The target is a DUF971 domain-containing protein from a Chloroflexota bacterium.

Target sequence: MMQITWEGGHVSSYRGEQLRWACPCAECRGEAGAPGRLSRVRNLPDEELRIQDVTLVGQYALQIRFDSGHATGLYSFSYLRSLDRADRPG

Starting antibody Fv, numbered sequentially along each chain: VH: QVQLVQSGAEVKKPGSSVKVSCKASGGTLSDLGISWVRQAPGQGLEWMGRIDLYYGTTNYAQKFQGRVTITADKSTSTAYMELSSLRSEDTAVYYCARIGPVVTMGKGINLKAVWGQGTAVTVSS VL: DIQMTQSPSSLSASVGDRVTITCRASQSIGSLLSWYQQKPGKAPKLLIYAADNLESGVPSRFSGSGSGTDFTLTITSLQPEDFATYYCQQGRSLPSTFGQGTKVEIK

All structures and binding effects described here come from computation rather than measurement.

## Design 1

Heavy-chain D31→Q and L111→H accompany light-chain L94→T. D31 hydrogen-bonds to target S78, L111 rests against target L56 and Q59, and L94 against target G8. Predicted affinity drops sharply from the baseline, the best design so far. No reliable pose emerges, so blame cannot be assigned.

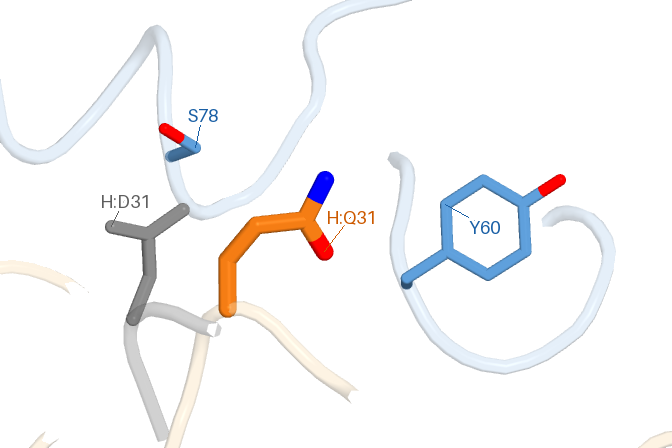
Heavy-chain D31→Q near target Y60 and S78, with the old side chain gray, the new one orange and target residues blue. The close-ups each come from a single predicted structure, whose polar contacts are dashed; the description keeps to bonds found in a majority of the models.

## Design 2

Heavy-chain Y54→F alters a ring lying against target R81, and T104→V a residue whose backbone hydrogen-bonds to that of target Q3. This binder is predicted to engage the target far less tightly than the baseline does.

F54 touches target S78, R81 and S82, while V104 meets target I4. Heavy-chain V103 and M105 now form backbone bonds with target T5 and Q3, suggesting that CDR-H3 has slipped along the target strand.

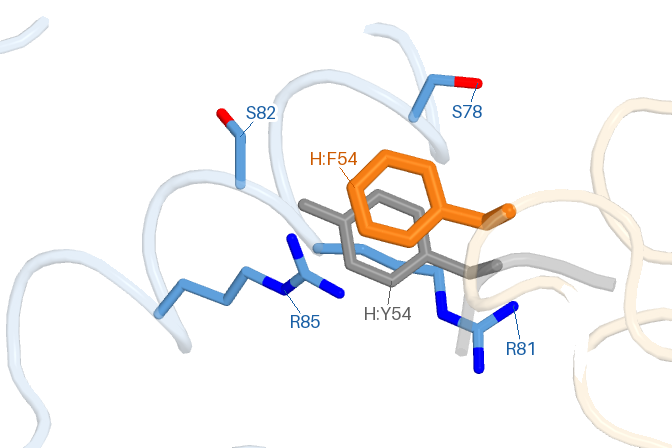
Heavy-chain Y54→F beside target S78, R81, S82 and R85.

## Design 3

Heavy-chain T57→W and M105→Y join light-chain R92→T. T57 has no steady contact, M105 nestles against target M2, I51 and V54, and R92 grazes target G9. The combination is predicted to be unfavorable.

W57 reaches target R88 and P89, and T92 remains peripheral. Y105 hydrogen-bonds to the target I51 backbone but loses M2, a hydrophobic contact the additions may not replace.

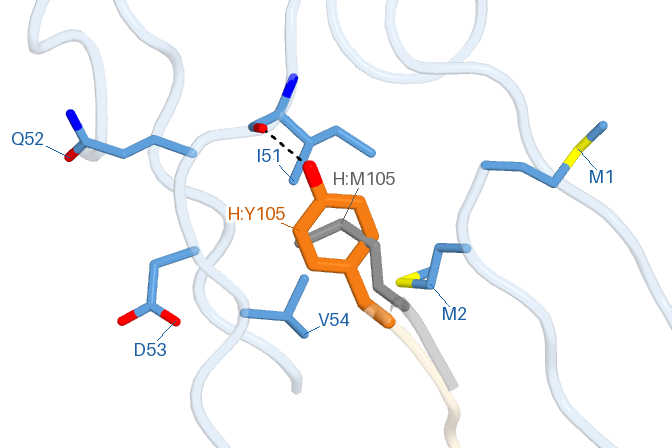
Heavy-chain M105→Y among target M2, I51 and V54.

## Design 4

The substitutions are heavy-chain D52→Y, P101→Y and M105→V. D52 forms a salt bridge with target R81, P101 fits against target I4, W6 and F77, and M105 covers target M2, I51 and V54. With these changes, the binder is expected to bind far worse.

The pose is uncertain. Losing the charge pair, crowding the proline's site or shortening residue 105 could each contribute.

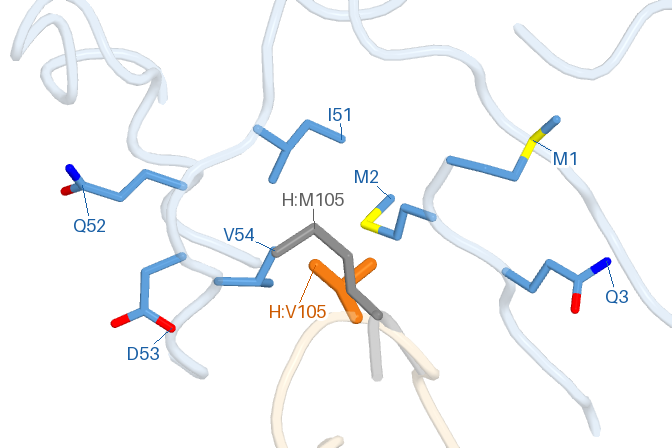
Heavy-chain M105→V near target M2, I51 and V54.

## Design 5

Heavy-chain V102→Q and V103→W come with light-chain L94→Y. V102 pairs with the target T5 backbone, V103 contacts target M2, I4 and L62, and L94 meets target G8. The changes greatly decrease predicted affinity.

The complex cannot be placed confidently. Tryptophan may be too large for the valine's hydrophobic niche, though it is not tested alone.

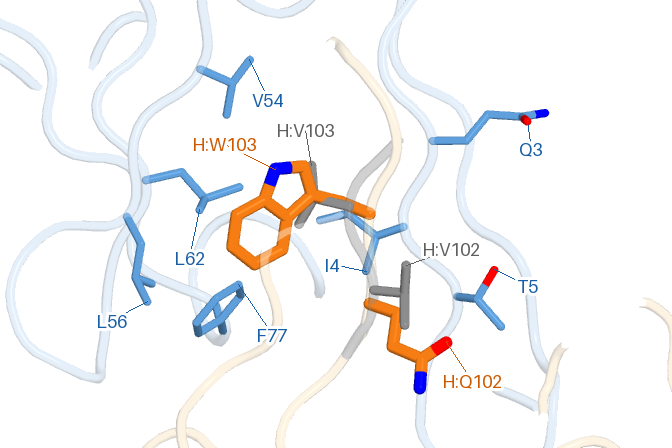
Heavy-chain V103→W and V102→Q near target I4, T5, L62 and F77.

## Design 6

Heavy-chain N110→I changes a residue that brushes target L56, and light-chain L94→F one that lies against target G8. Predicted affinity rises, and both substitutions enter the baseline.

F94 spans target E7 and G8, while heavy-chain I99 loses its packing against E7 and I110 still only brushes L56. A flat ring may suit the exposed backbone at a glycine, but either substitution could supply the gain.

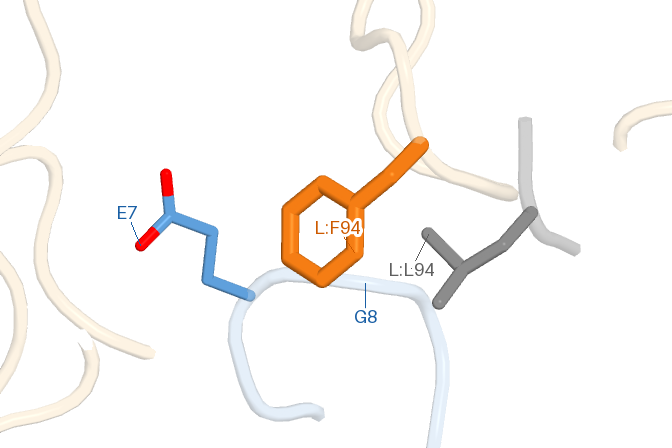
Light-chain L94→F beside target E7 and G8.

## Design 7

Heavy-chain S30→G is paired with Y54→F. S30 has no steady partner, and Y54 lies against target S78 and R81. The binder is predicted to engage the target about as tightly as the baseline does, and neither substitution is kept.

F54 preserves both contacts, suggesting that the hydroxyl is dispensable here. G30 grazes S78, and heavy-chain R50 gains a salt bridge with target E7.

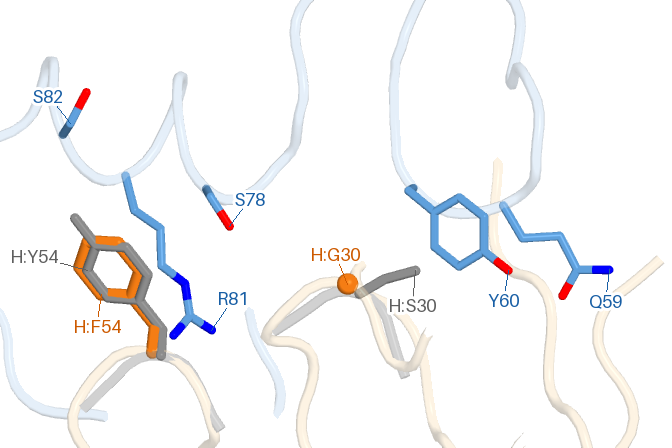
Heavy-chain Y54→F and S30→G near target Y60, S78 and R81.

## Design 8

Heavy-chain R50→N and Y54→R accompany light-chain R92→M. R50 lightly touches target E7, Y54 contacts target S78 and R81, and R92 skims target G8 and G9. The set is computed to be strongly unfavorable.

No dependable pose results. Arginine at 54 would bring positive charge beside target R81, one plausible cause.

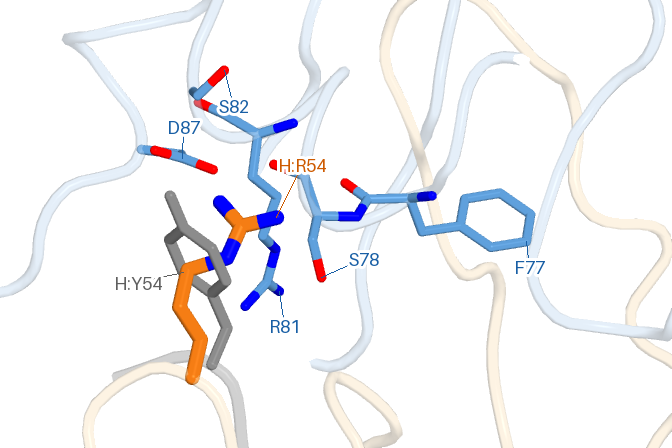
Heavy-chain Y54→R, laid onto the earlier design's pose, near target S78, R81 and D87.

## Design 9

Heavy-chain Y54→F is combined with T104→K. Y54 rests on target S78 and R81, and T104 pairs with the target Q3 backbone. If both are changed, the binder is expected to bind far worse.

The pose is unresolved. Since F54 is tolerated in design 7, suspicion falls on lysine in this particular setting.

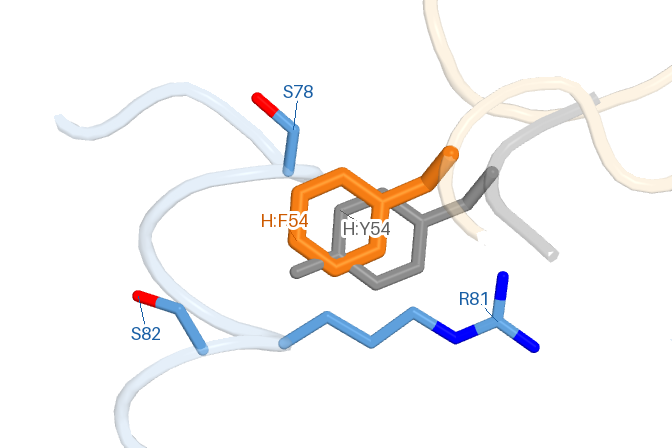
Heavy-chain Y54→F near target S78, R81 and S82.

## Design 10

Heavy-chain V114→I and light-chain L32→F enlarge residues that respectively graze target Q59 and lean on target T5. The pair decreases predicted affinity.

I114 remains marginal, while F32 keeps T5 and adds target V11. These contacts do not explain the decline.

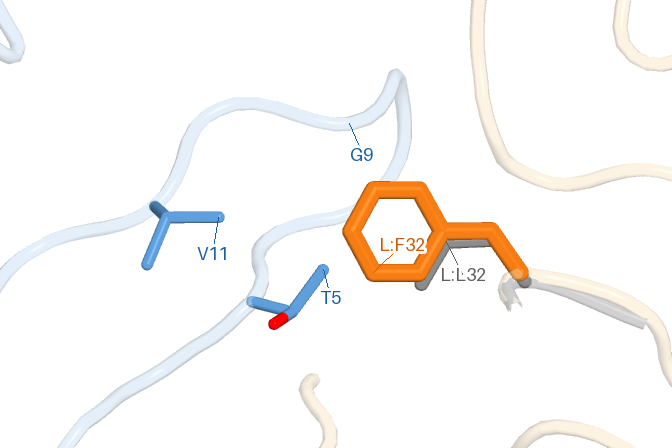
Light-chain L32→F beside target T5, G9 and V11.

## Design 11

Heavy-chain S30→L and I110→M join light-chain F94→R. S30 lacks a steady contact, I110 brushes target L56, and F94 covers target E7 and G8. Predicted affinity goes down.

L30 and M110 add no contacts, and R94 only skims E7 and G8, forming no salt bridge. Weaker packing there may account for the loss.

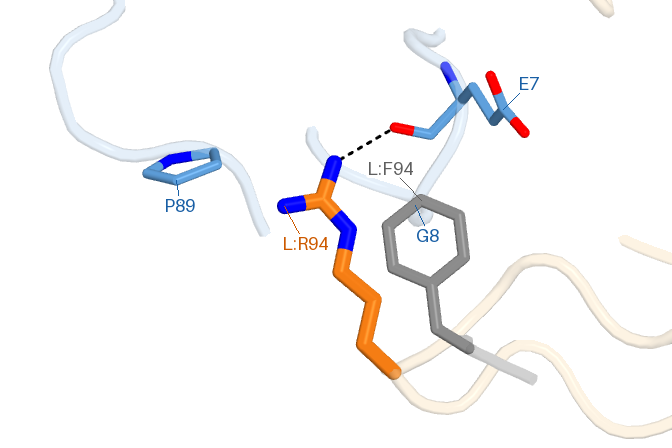
Light-chain F94→R near target E7, G8 and P89.

## Design 12

Heavy-chain D52→A and Y54→F both alter neighbors of target R81: D52 is its salt-bridge partner, and Y54 lies against it and target S78. This binder is predicted to engage the target far less tightly than the baseline does.

No convincing pose is found. Given design 7's tolerance of F54, the missing carboxylate is the likelier cause, consistent with design 4.

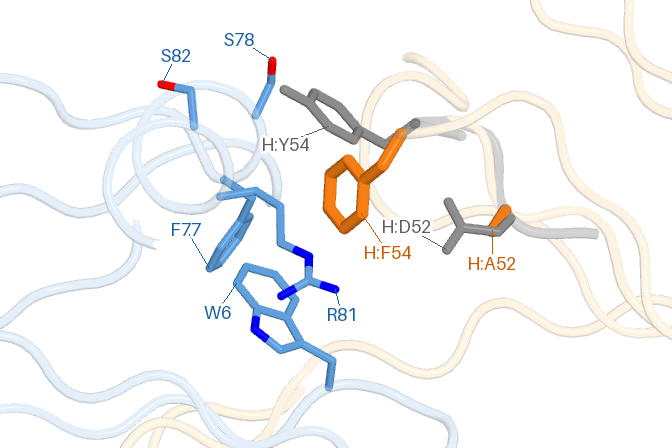
Heavy-chain Y54→F and D52→A near target F77, S78 and R81.

## Design 13

The substitutions are heavy-chain Y55→F and R98→N. Y55 contacts target R81 and R88, while R98 lies along target Q59 and hydrogen-bonds to it. The predicted effect is strongly unfavorable.

F55 trades R88 for target R85, and N98 keeps only the hydrogen bond. Heavy-chain I109 and L111 lose their packing as I110 moves onto target V54 and L56, so the long arginine may help support CDR-H3.

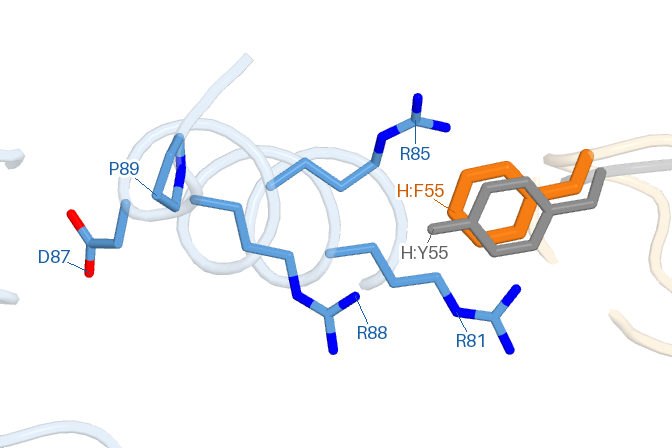
Heavy-chain Y55→F among target R81, R85 and R88.

## Design 14

Heavy-chain S30→F changes a residue without a steady partner, and heavy-chain L32→A one that presses against target F77. With both made, the binder is expected to bind far worse.

F30 finds no partner either, and A32 merely grazes target E7. Alanine is probably too short to cover the hydrophobic F77 ring.

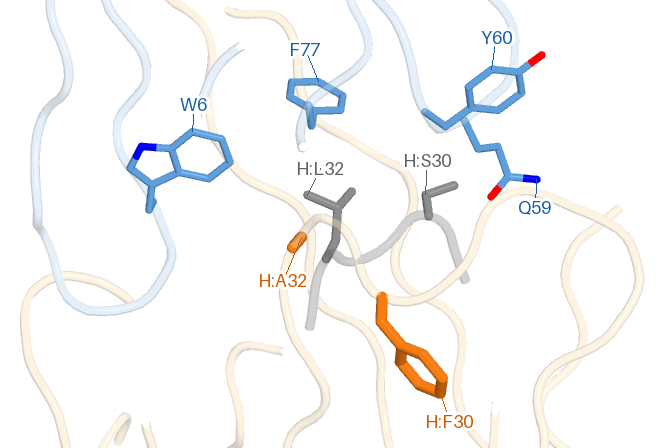
Heavy-chain L32→A and S30→F near target W6, Y60 and F77.

## Design 15

Heavy-chain L111→H accompanies light-chain F94→L. L111 touches target L56, Q59 and F77, and F94 covers target E7 and G8. The changes leave predicted affinity about the same, and the baseline stands.

L94 keeps only G8, and H111 has no steady contact. Heavy-chain I110 instead settles against target V54, T55 and L56, displacing I109 from V54 and perhaps compensating for the losses.

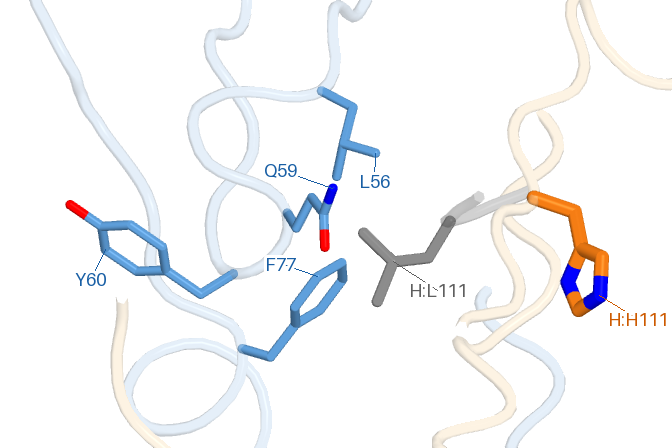
Heavy-chain L111→H near target L56, Q59 and F77.

## Design 16

Heavy-chain Y54→F, T104→K and M105→F are made together. Y54 contacts target S78 and R81, T104 pairs with the target Q3 backbone, and M105 covers target M2, I51 and V54. Predicted affinity goes up, and all three enter the baseline.

F54 adds target S82, and K104 retains the backbone bond. F105 keeps methionine's partners and extends over target Q52 and D53. It is the only difference from design 9, so it earns the credit in this setting, probably by anchoring the loop with a broad nonpolar face.

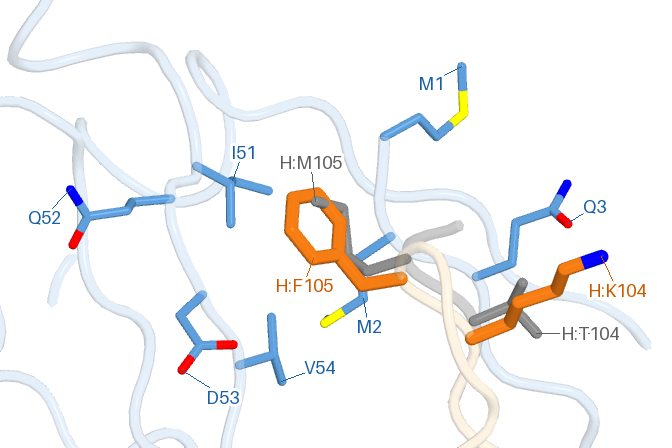
Heavy-chain M105→F and T104→K beside target M2, Q3 and I51 through V54.

## Design 17

Heavy-chain S30→G is paired with I99→L. S30 now skims target Y60 and S78, and I99 skims target E7. The binder is predicted to engage the target far less tightly than the baseline does.

G30 has no steady contact, and L99 still skims E7. Heavy-chain F54 loses target R81 and S82, and Y55 loses target R88. Because G30 is tolerated in design 7, altered branching at 99 may be shifting the loops.

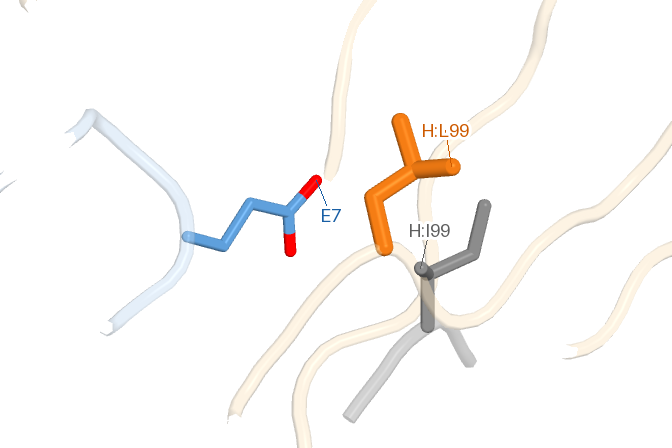
Heavy-chain I99→L beside target E7.

## Design 18

Heavy-chain R98→D and P101→E join light-chain S93→N. R98 hydrogen-bonds to target Q59, P101 fits against target I4, W6 and F77, and S93 grazes target G8. The combination is computed to be strongly unfavorable.

D98 loses Q59, while N93 stays peripheral. E101 retains only W6 and sits near target E7, so lost packing and charge repulsion probably both contribute.

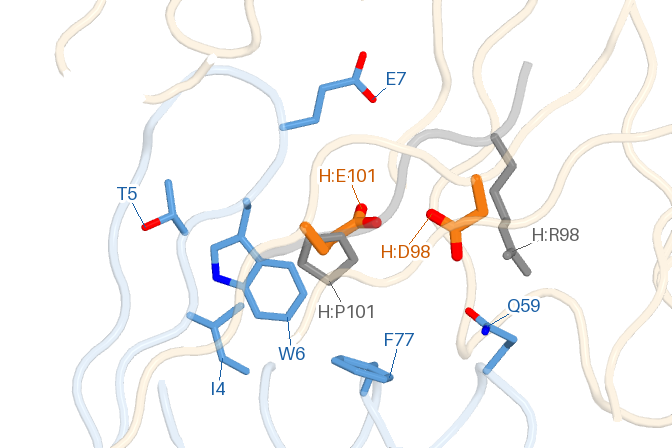
Heavy-chain P101→E and R98→D near target W6, E7, Q59 and F77.

## What the target favors

Design 16 is the best overall, predicted to bind better than the start. It carries heavy-chain Y54→F, T104→K, M105→F and N110→I, with light-chain L94→F.

Its sequence: VH: QVQLVQSGAEVKKPGSSVKVSCKASGGTLSDLGISWVRQAPGQGLEWMGRIDLFYGTTNYAQKFQGRVTITADKSTSTAYMELSSLRSEDTAVYYCARIGPVVKFGKGIILKAVWGQGTAVTVSS VL: DIQMTQSPSSLSASVGDRVTITCRASQSIGSLLSWYQQKPGKAPKLLIYAADNLESGVPSRFSGSGSGTDFTLTITSLQPEDFATYYCQQGRSFPSTFGQGTKVEIK

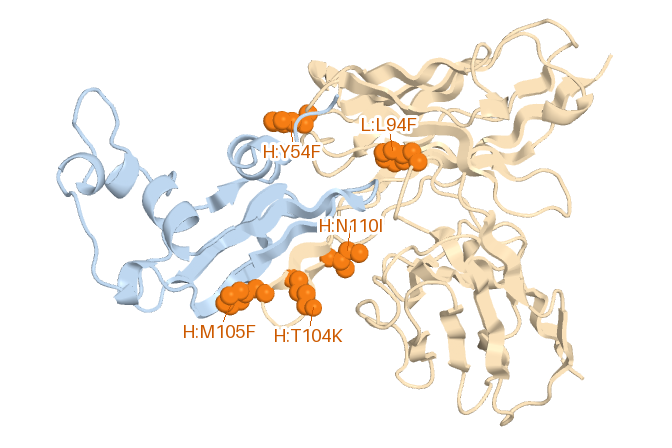
The final complex, with the target pale blue, the binder pale orange and side chains that differ from the start as orange spheres.

The predictions favor a CDR-H3 that pairs with the target's first strand, through backbone bonds from heavy-chain 102 and 104 to target T5 and Q3. Compact nonpolar residues, heavy-chain P101 and V103, cover target I4, W6, L62 and F77, with heavy-chain L32 also meeting F77. Phenylalanine suits heavy-chain 105, against target M2 and I51 through V54, and K104 fares well only in its company.

Around target R81, the predictions favor an acidic heavy-chain D52 and aromatic rings at 54 and 55. Heavy-chain D31, S35 and R98 supply hydrogen bonds to target S78, E7 and Q59. A hydrophobic residue at heavy-chain 110 or 111 appears useful near target L56, as does leucine or phenylalanine at light-chain 94 over target G8.

Although these changes are tested only in combinations, the predictions argue against removing the carboxylate at heavy-chain 52, shortening heavy-chain L32 or R98, crowding heavy-chain 101 and 103, or placing like charges beside target R81 and E7.